# Fitting a nanobody to a helix-turn-helix domain

The surface in question is a patch of helices and connecting loops, with charged and polar side chains lying beside hydrophobic ones. It belongs to our target, the helix-turn-helix domain of a Cro/C1-type transcriptional regulator, and the binder that covers it is a nanobody. All structures and binding effects here are computed, not measured.

Target sequence: MQSTTLFDFLYIFYYYKYIKYTKGKGGPKLFTYKPLWKLLLERDMNKQDLRKALGFGPSTIAKMGKGEYVSLEVIDKICTYFGVPVEDVIEHIPDPEENEKTTEE

Starting nanobody: QVQLQESGGGLVQPGGSLRLSCAASGSISSYKILGWYRQAPGKQREQVATINRGGGTEYADSVKGRFTISRDNAKNTVYLQMNSLKPEDTAVYYCNAYTSRSGGEEEESWGQGTQVTVSS

Predicted starting complex, target first:
């Protein structure tokens, strides 16, 4: 085990907790559209193609691009359109304290 | 950019059927989204049905179960089979071909429209 001072260990620990806490507090990361973006790429589509296919307004796509929430009706239409379950469209982001690596990207 | 020409419109009684065709001047496989739209007098144009390259479809709630969009890439033709027609389906129907490119550029072509009239 490498020699590390107590202050170095405590600093790293508090810094790590701070990063995890502020990411969770600075913006609730309850859901991400990353699965949807991967799905679009697999289907040779982009966000505008999806908007056109489903008849969404520009504001709906803009909100999703920013990571903002849309109605479950929108999510339902997307799932139905692609024939996929909800987890292929959105992903729940666990508590930042428990999933620091997965929430950083 | 393809040119689109609709055909198959006409007068039909409620409960009847029509099949709309949309002939393209070039390859429809170049377009990511093909679709049918309609506009009744005094109303905004609305999406009726779309189909993507993979065969994924979307329908307006008002036509689900009654209308079917399809395409024939070999004939460069898009179809809309309309069954159980209602007076509310009366409109000019337009064919649309849409794509986007990697640079974000969009290309969209519209047909001239074909009249569908459903009346008793």
């Amino acid at each position: 085990m490498q020699s590390t001072t107590l202050f170095d260990f405590l600093y790293i620990f508090y810094y790590y907790k701070y990063i995890k806490y502020t990411k969770g507090k600075g913006g609730p990361k309850l859901f991400t559209y990353k699965p949807l973006w991967k799905l679009l790429l697999e289907r040779d589509m982009n966000k505008q193609d999806l908007r056109k296919a489903l008849g969404f307004g520009p504001s709906t796509i803009a909100k999703m691009g920013k990571g903002e929430y849309v109605s479950l009706e929108v999510i339902d239409k997307i799932c139905t359109y692609f024939g996929v379950p909800v987890e292929d469209v959105i992903e729940h982001i666990p508590d930042p304290e428990e999933n620091e690596k997965t929430t950083e990207e | 950019q393809v040119q689109l020409q609709e055909s198959g419109g006409g007068l039909v009684q409620p409960g009847g059927s029509l099949r709309l065709s949309c002939a393209a001047s070039g390859s429809i496989s170049s377009y990511k989204i093909l679709g049918w739209y309609r506009q009744a007098p005094g109303k905004q144009r609305e999406q009726v049905a779309t189909i993507n390259r993979g065969g994924g479809t979307e329908y307006a709630d008002s036509v689900k179960g009654r209308f079917t969009i399809s395409r024939d890439n070999a004939k460069n033709t898009v179809y809309l089979q309309m069954n159980s027609l209602k007076p509310e389906d009366t409109a000019v129907y337009y064919c649309n071909a849409y794509t986007s490119r990697s640079g974000g550029e969009e290309e969209e072509s519209w047909g001239q429209g074909t009249q569908v009239t459903v009346s008793s």

Residues are numbered sequentially along each chain, without an antibody numbering scheme. Every mutation is in the binder, and each mutant is built from and compared with the incumbent, the best design so far.

## 1. N52→F

What happens when binder N52, a CDR2 residue that hydrogen-bonds to target Y81, becomes phenylalanine? The mutation is predicted to diminish binding sharply, and no reliable pose emerges. Phenylalanine cannot make that hydrogen bond, and its ring may be too large for the space.

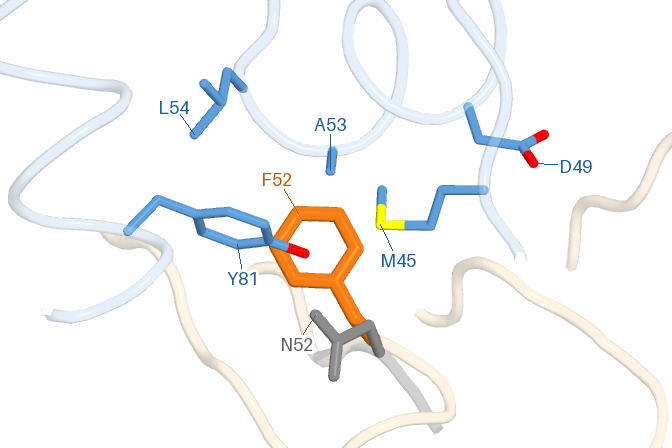
N52→F laid onto the incumbent's pose, with the old side chain gray, the new one orange and target M45, D49, A53, L54 and Y81 blue. In every panel, a dashed line is a polar contact in that particular model; a bond that most other predictions lack is treated as absent in the text.

## 2. E108→H

Binder E108, in CDR3, forms a salt bridge with target K52. How does histidine fare there? Predicted binding is greatly diminished, and the nanobody's placement becomes uncertain. Histidine is mostly uncharged at neutral pH, so the lysine probably loses an important counter-charge.

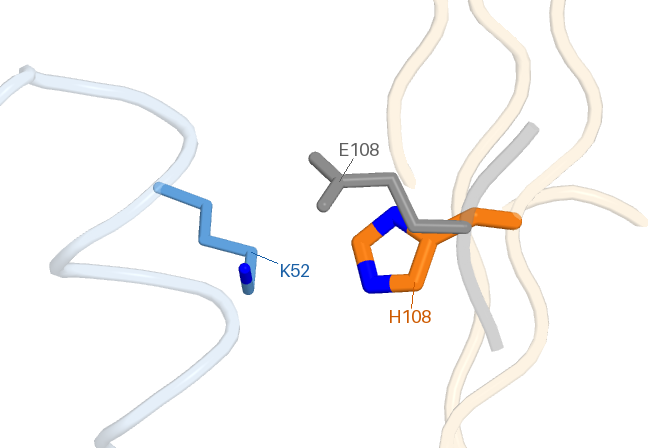
E108→H beside target K52.

## 3. Y98→L

In CDR3, binder Y98 rests against target D49 and K52. What does leucine do in its place? It is predicted to diminish binding severely, leaving no trustworthy model of the complex. A branched side chain may fit poorly where a flat ring lies along the lysine.

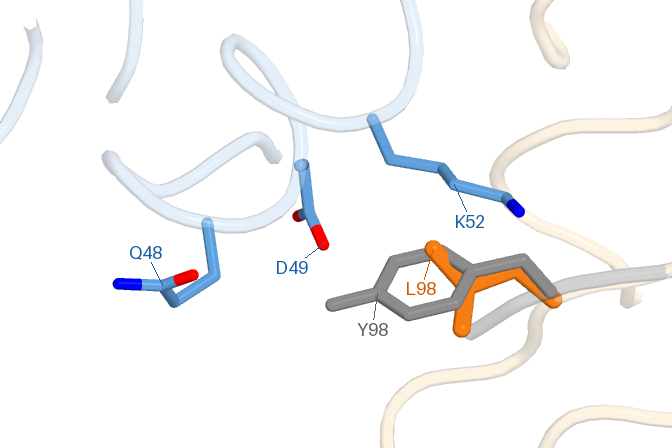
Y98→L laid onto the incumbent's pose, with target Q48, D49 and K52.

## 4. E58→N

Binder E58, in CDR2, lies against target L54 and Y81. What if it becomes the shorter, neutral asparagine? This is predicted to boost binding, and the mutant becomes the incumbent.

N58 touches the same residues, while the binder's framework Q47 moves a hydrogen bond from the backbone of target A53 to that of K52. Removing a charge from beside hydrophobic side chains may lower the cost of shedding water, and the adjustment at Q47 may also help.

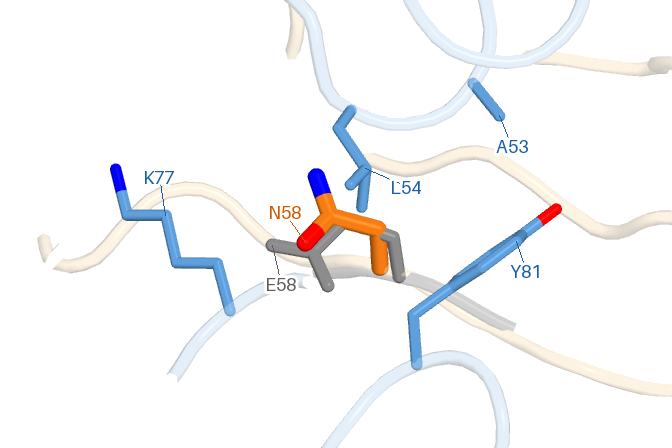
E58→N among target A53, L54, K77 and Y81.

## 5. N58→T

With binder N58 now against target L54 and Y81, how does threonine compare? It is predicted to diminish binding, so asparagine stays.

T58 keeps those neighbours and adds a hydrogen bond to the backbone of target A53, while binder Q47 switches back from the target's K52 backbone to A53. Neutrality alone seems insufficient, and the new bond may come with a less favorable seating of the nanobody.

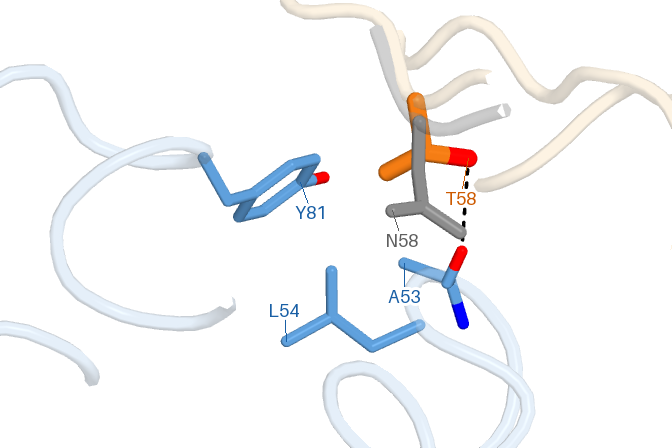
N58→T with target A53, L54 and Y81.

## 6. K32→G

Binder K32, in CDR1, makes a salt bridge with target D49 and a hydrogen bond to the backbone of target D44. What follows when glycine replaces it? Binding is predicted to diminish steeply, and the pose can no longer be trusted. Losing the lysine's interactions is the likely cause, perhaps compounded by a looser loop.

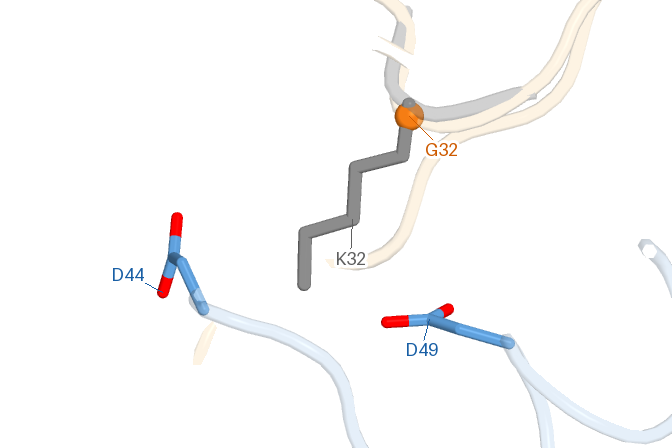
K32→G laid onto the incumbent's pose, with target D44 and D49.

## 7. Y98→E

Binder Y98 covers target D49 and K52, so what would glutamate make of these charged neighbours? The mutation is predicted to diminish binding greatly, with no dependable pose. Although glutamate could pair with the lysine, it gives up the ring's broad surface and may repel the aspartate.

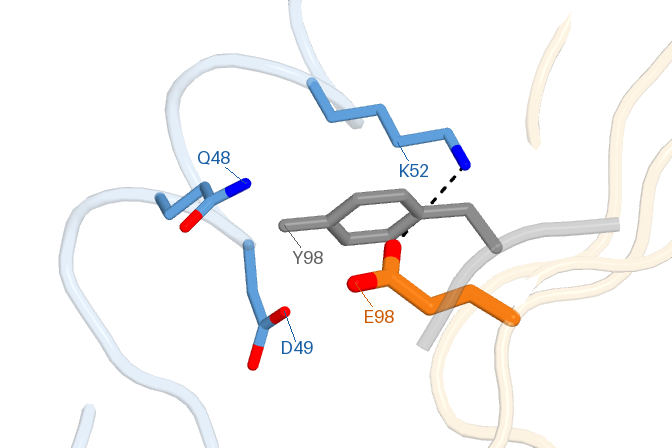
Y98→E near target Q48, D49 and K52.

## 8. I33→Y

In CDR1, binder I33 sits against target K52 and A53. What is the effect of tyrosine here? Predicted binding diminishes drastically, and the arrangement of the complex is unresolved. A space that suits compact isoleucine plausibly has no room for a long aromatic side chain.

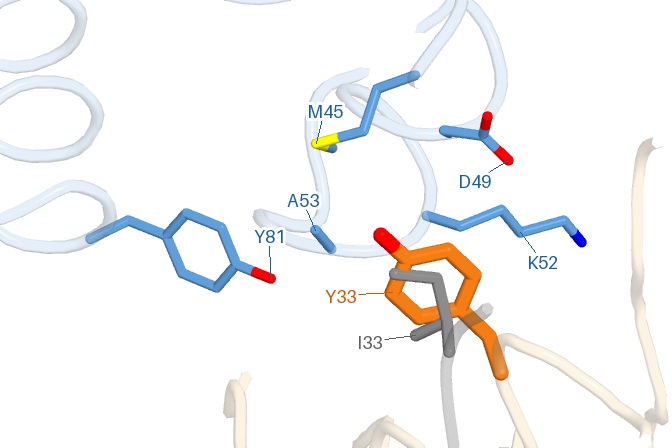
I33→Y with target M45, D49, K52, A53 and Y81.

## 9. N58→L

How does leucine behave in place of binder N58, next to target L54 and Y81? The swap is predicted to diminish binding.

L58 touches target L54 but loses Y81, and binder Q47 again trades the target's K52 backbone for A53. Of the residues tried here, only asparagine is accompanied by the bond from Q47 to K52, suggesting that precise geometry matters more than hydrophobicity.

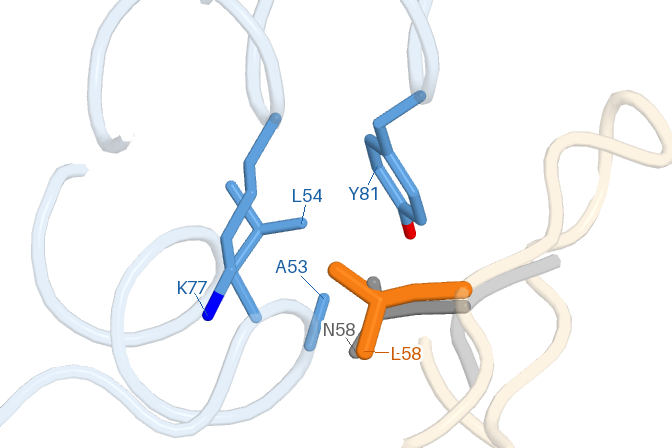
N58→L among target A53, L54, K77 and Y81.

## 10. N96→Y

Binder N96, in CDR3, hydrogen-bonds to target K52. What changes with tyrosine? Binding is predicted to diminish.

Y96 only grazes the lysine, which also loses its contact with binder I33 and its hydrogen bond with the binder's framework Y37. The bulky ring appears to disturb the whole cluster around target K52.

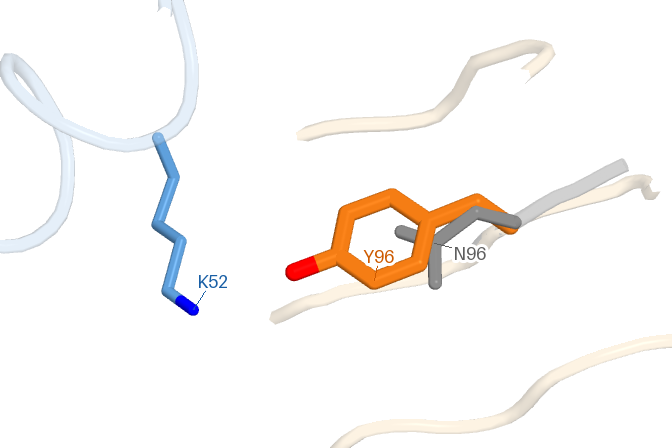
N96→Y beside target K52.

## 11. Y98→G

Suppose binder Y98, which lies on target D49 and K52, has no side chain at all: what then? Glycine is predicted to diminish binding, though less severely than leucine or glutamate in their comparisons.

G98 hardly reaches target K52. Binder Y37 loses its hydrogen bond to that lysine, while binder I33 gains contact with target D49. The ring seems to support the lysine's surroundings, and an empty space may be easier to tolerate than an ill-matched side chain.

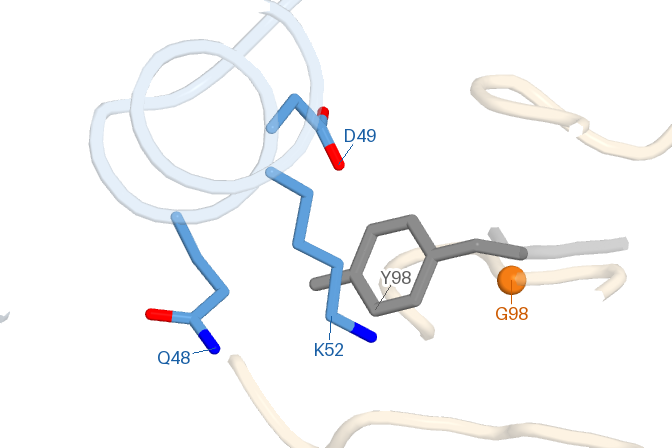
Y98→G with target Q48, D49 and K52.

## 12. E106→Q

Binder E106, in CDR3, brushes target Q48. Does it matter if it becomes neutral glutamine? Predicted binding is essentially unchanged, and the incumbent stays.

Q106 makes the same glancing contact. Elsewhere, target D49 gains a contact with binder I33 and a hydrogen bond with binder Y98, without evident benefit. The charge at 106 probably contributes little in this design.

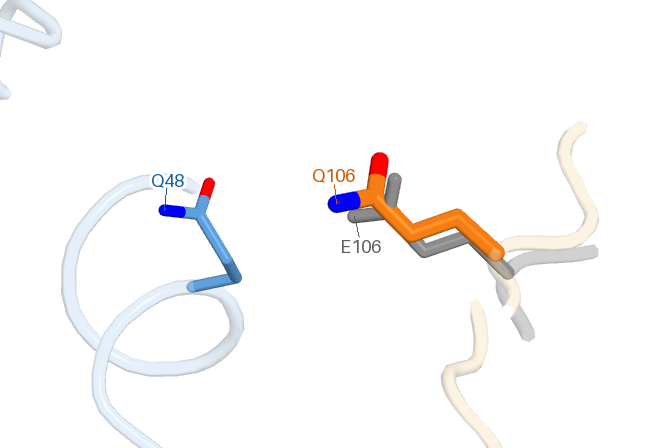
E106→Q near target Q48.

## 13. S100→R

In CDR3, binder S100 hydrogen-bonds to target N46 and D49. What does a long, positive arginine do there? It is predicted to diminish binding dramatically, and no convincing pose is found. Despite the nearby acid, arginine probably cannot fit where serine makes its close-range bonds.

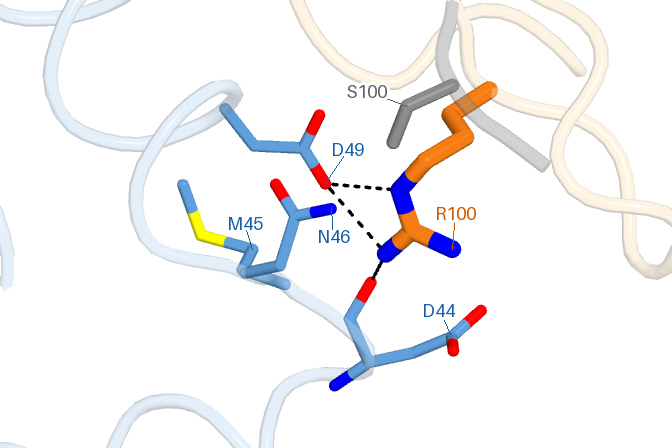
S100→R with target D44, M45, N46 and D49.

## 14. G56→L

Binder G56, in CDR2, makes only faint contact with target Y81. What comes of giving it a leucine side chain? Binding is predicted to get a boost, and this mutant, which also carries N58, takes over as the incumbent.

L56 settles against target Y81 and F82. It likely buries aromatic surface that glycine leaves uncovered, and the other contacts are preserved.

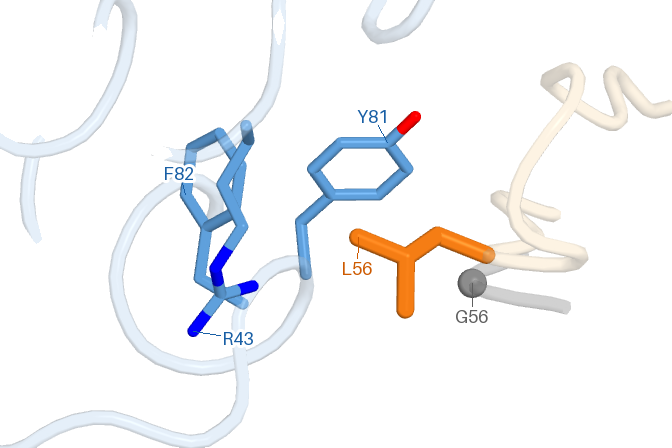
G56→L with target R43, Y81 and F82.

## 15. T50→L

Binder T50, in CDR2, touches target A53 and hydrogen-bonds to its backbone. How does leucine serve here? The mutation is predicted to diminish binding.

L50 still touches the alanine but cannot make the hydrogen bond, and binder Q47 loses its bonds to the backbone of target K52 and G55. New contacts from binder I33 to target D49 and binder E106 to target Q48 apparently do not compensate. Threonine's small size and hydroxyl may let the nanobody sit close to the target's backbone.

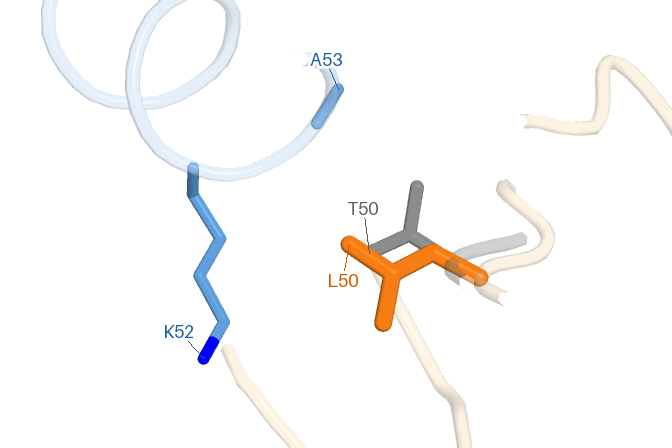
T50→L beside target K52 and A53.

## 16. R101→K

Binder R101, in CDR3, just skims target N46. What difference does lysine make? Predicted binding holds about level, so arginine is retained. K101 has no persistent contact with the target, which suggests a peripheral position, although this swap does not test the positive charge.

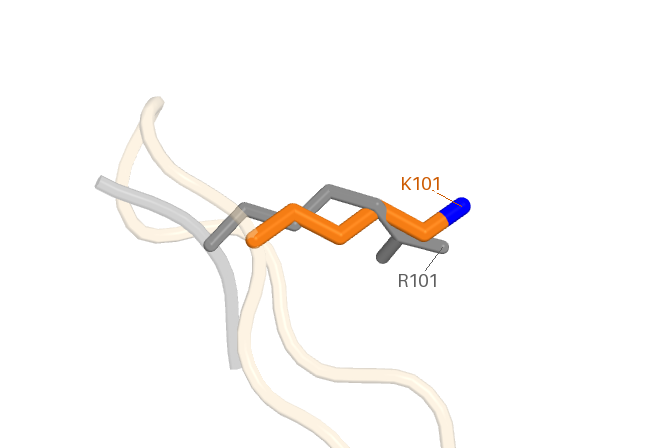
R101→K, with no target residue close enough to be drawn.

## 17. S100→G

What if binder S100, the hydrogen-bond partner of target N46 and D49, shrinks to glycine? This is predicted to diminish binding.

G100 scarcely contacts either residue, and binder E106 loses a salt bridge that it makes with target R51 in the incumbent. Binder I33 and Y98 gain contacts with target D49, including a hydrogen bond from Y98. Together with the arginine mutant, this suggests that the position needs both small size and a hydrogen-bonding group.

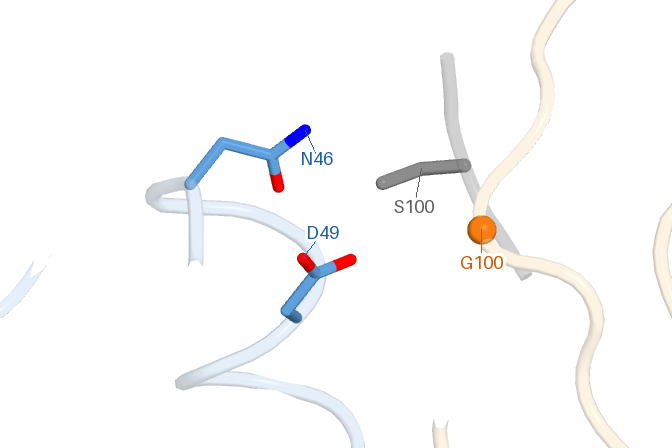
S100→G with target N46 and D49.

## The resulting design

The best design is mutant 14, carrying E58→N/G56→L. Together these mutations are predicted to boost binding greatly over the start, and the interface is modelled with confidence.

Final nanobody: QVQLQESGGGLVQPGGSLRLSCAASGSISSYKILGWYRQAPGKQREQVATINRGGLTNYADSVKGRFTISRDNAKNTVYLQMNSLKPEDTAVYYCNAYTSRSGGEEEESWGQGTQVTVSS

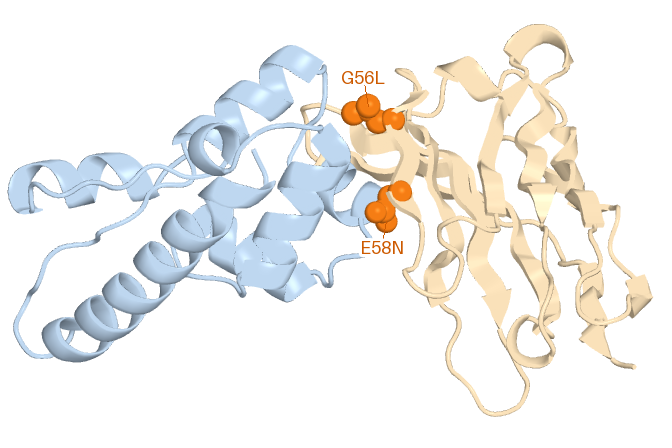
The whole final complex, with the target pale blue, the binder pale orange and the side chains of E58→N/G56→L as orange spheres.

## What this target wants from a binder

The predictions favor a close-fitting cradle for target K52: a negative charge at binder 108, a compact hydrogen-bonding side chain at 96, tyrosine at 98 and isoleucine at 33. The binder's framework Y37 and Q47 also bond to this residue in the model, though neither is tested by mutation. Around target D49, the favored binder residues are a positive lysine at 32 and a small, polar serine at 100.

Along target A53, L54, Y81 and F82, the predictions favor small polar residues at binder T50, N52 and N58, with hydrophobic leucine at 56 reaching the aromatic rings. Binder 101 and 106 tolerate the conservative swaps tried.

The changes to avoid, by these predictions, are extra bulk at binder 33, 50, 52, 96 or 100, loss of charge at 32 or 108, loss of the ring at 98 or the hydroxyl at 100, and glutamate, threonine or leucine at 58. The favored binder keeps its polar network intact and adds hydrophobic contact where there is room beside the target's aromatic residues.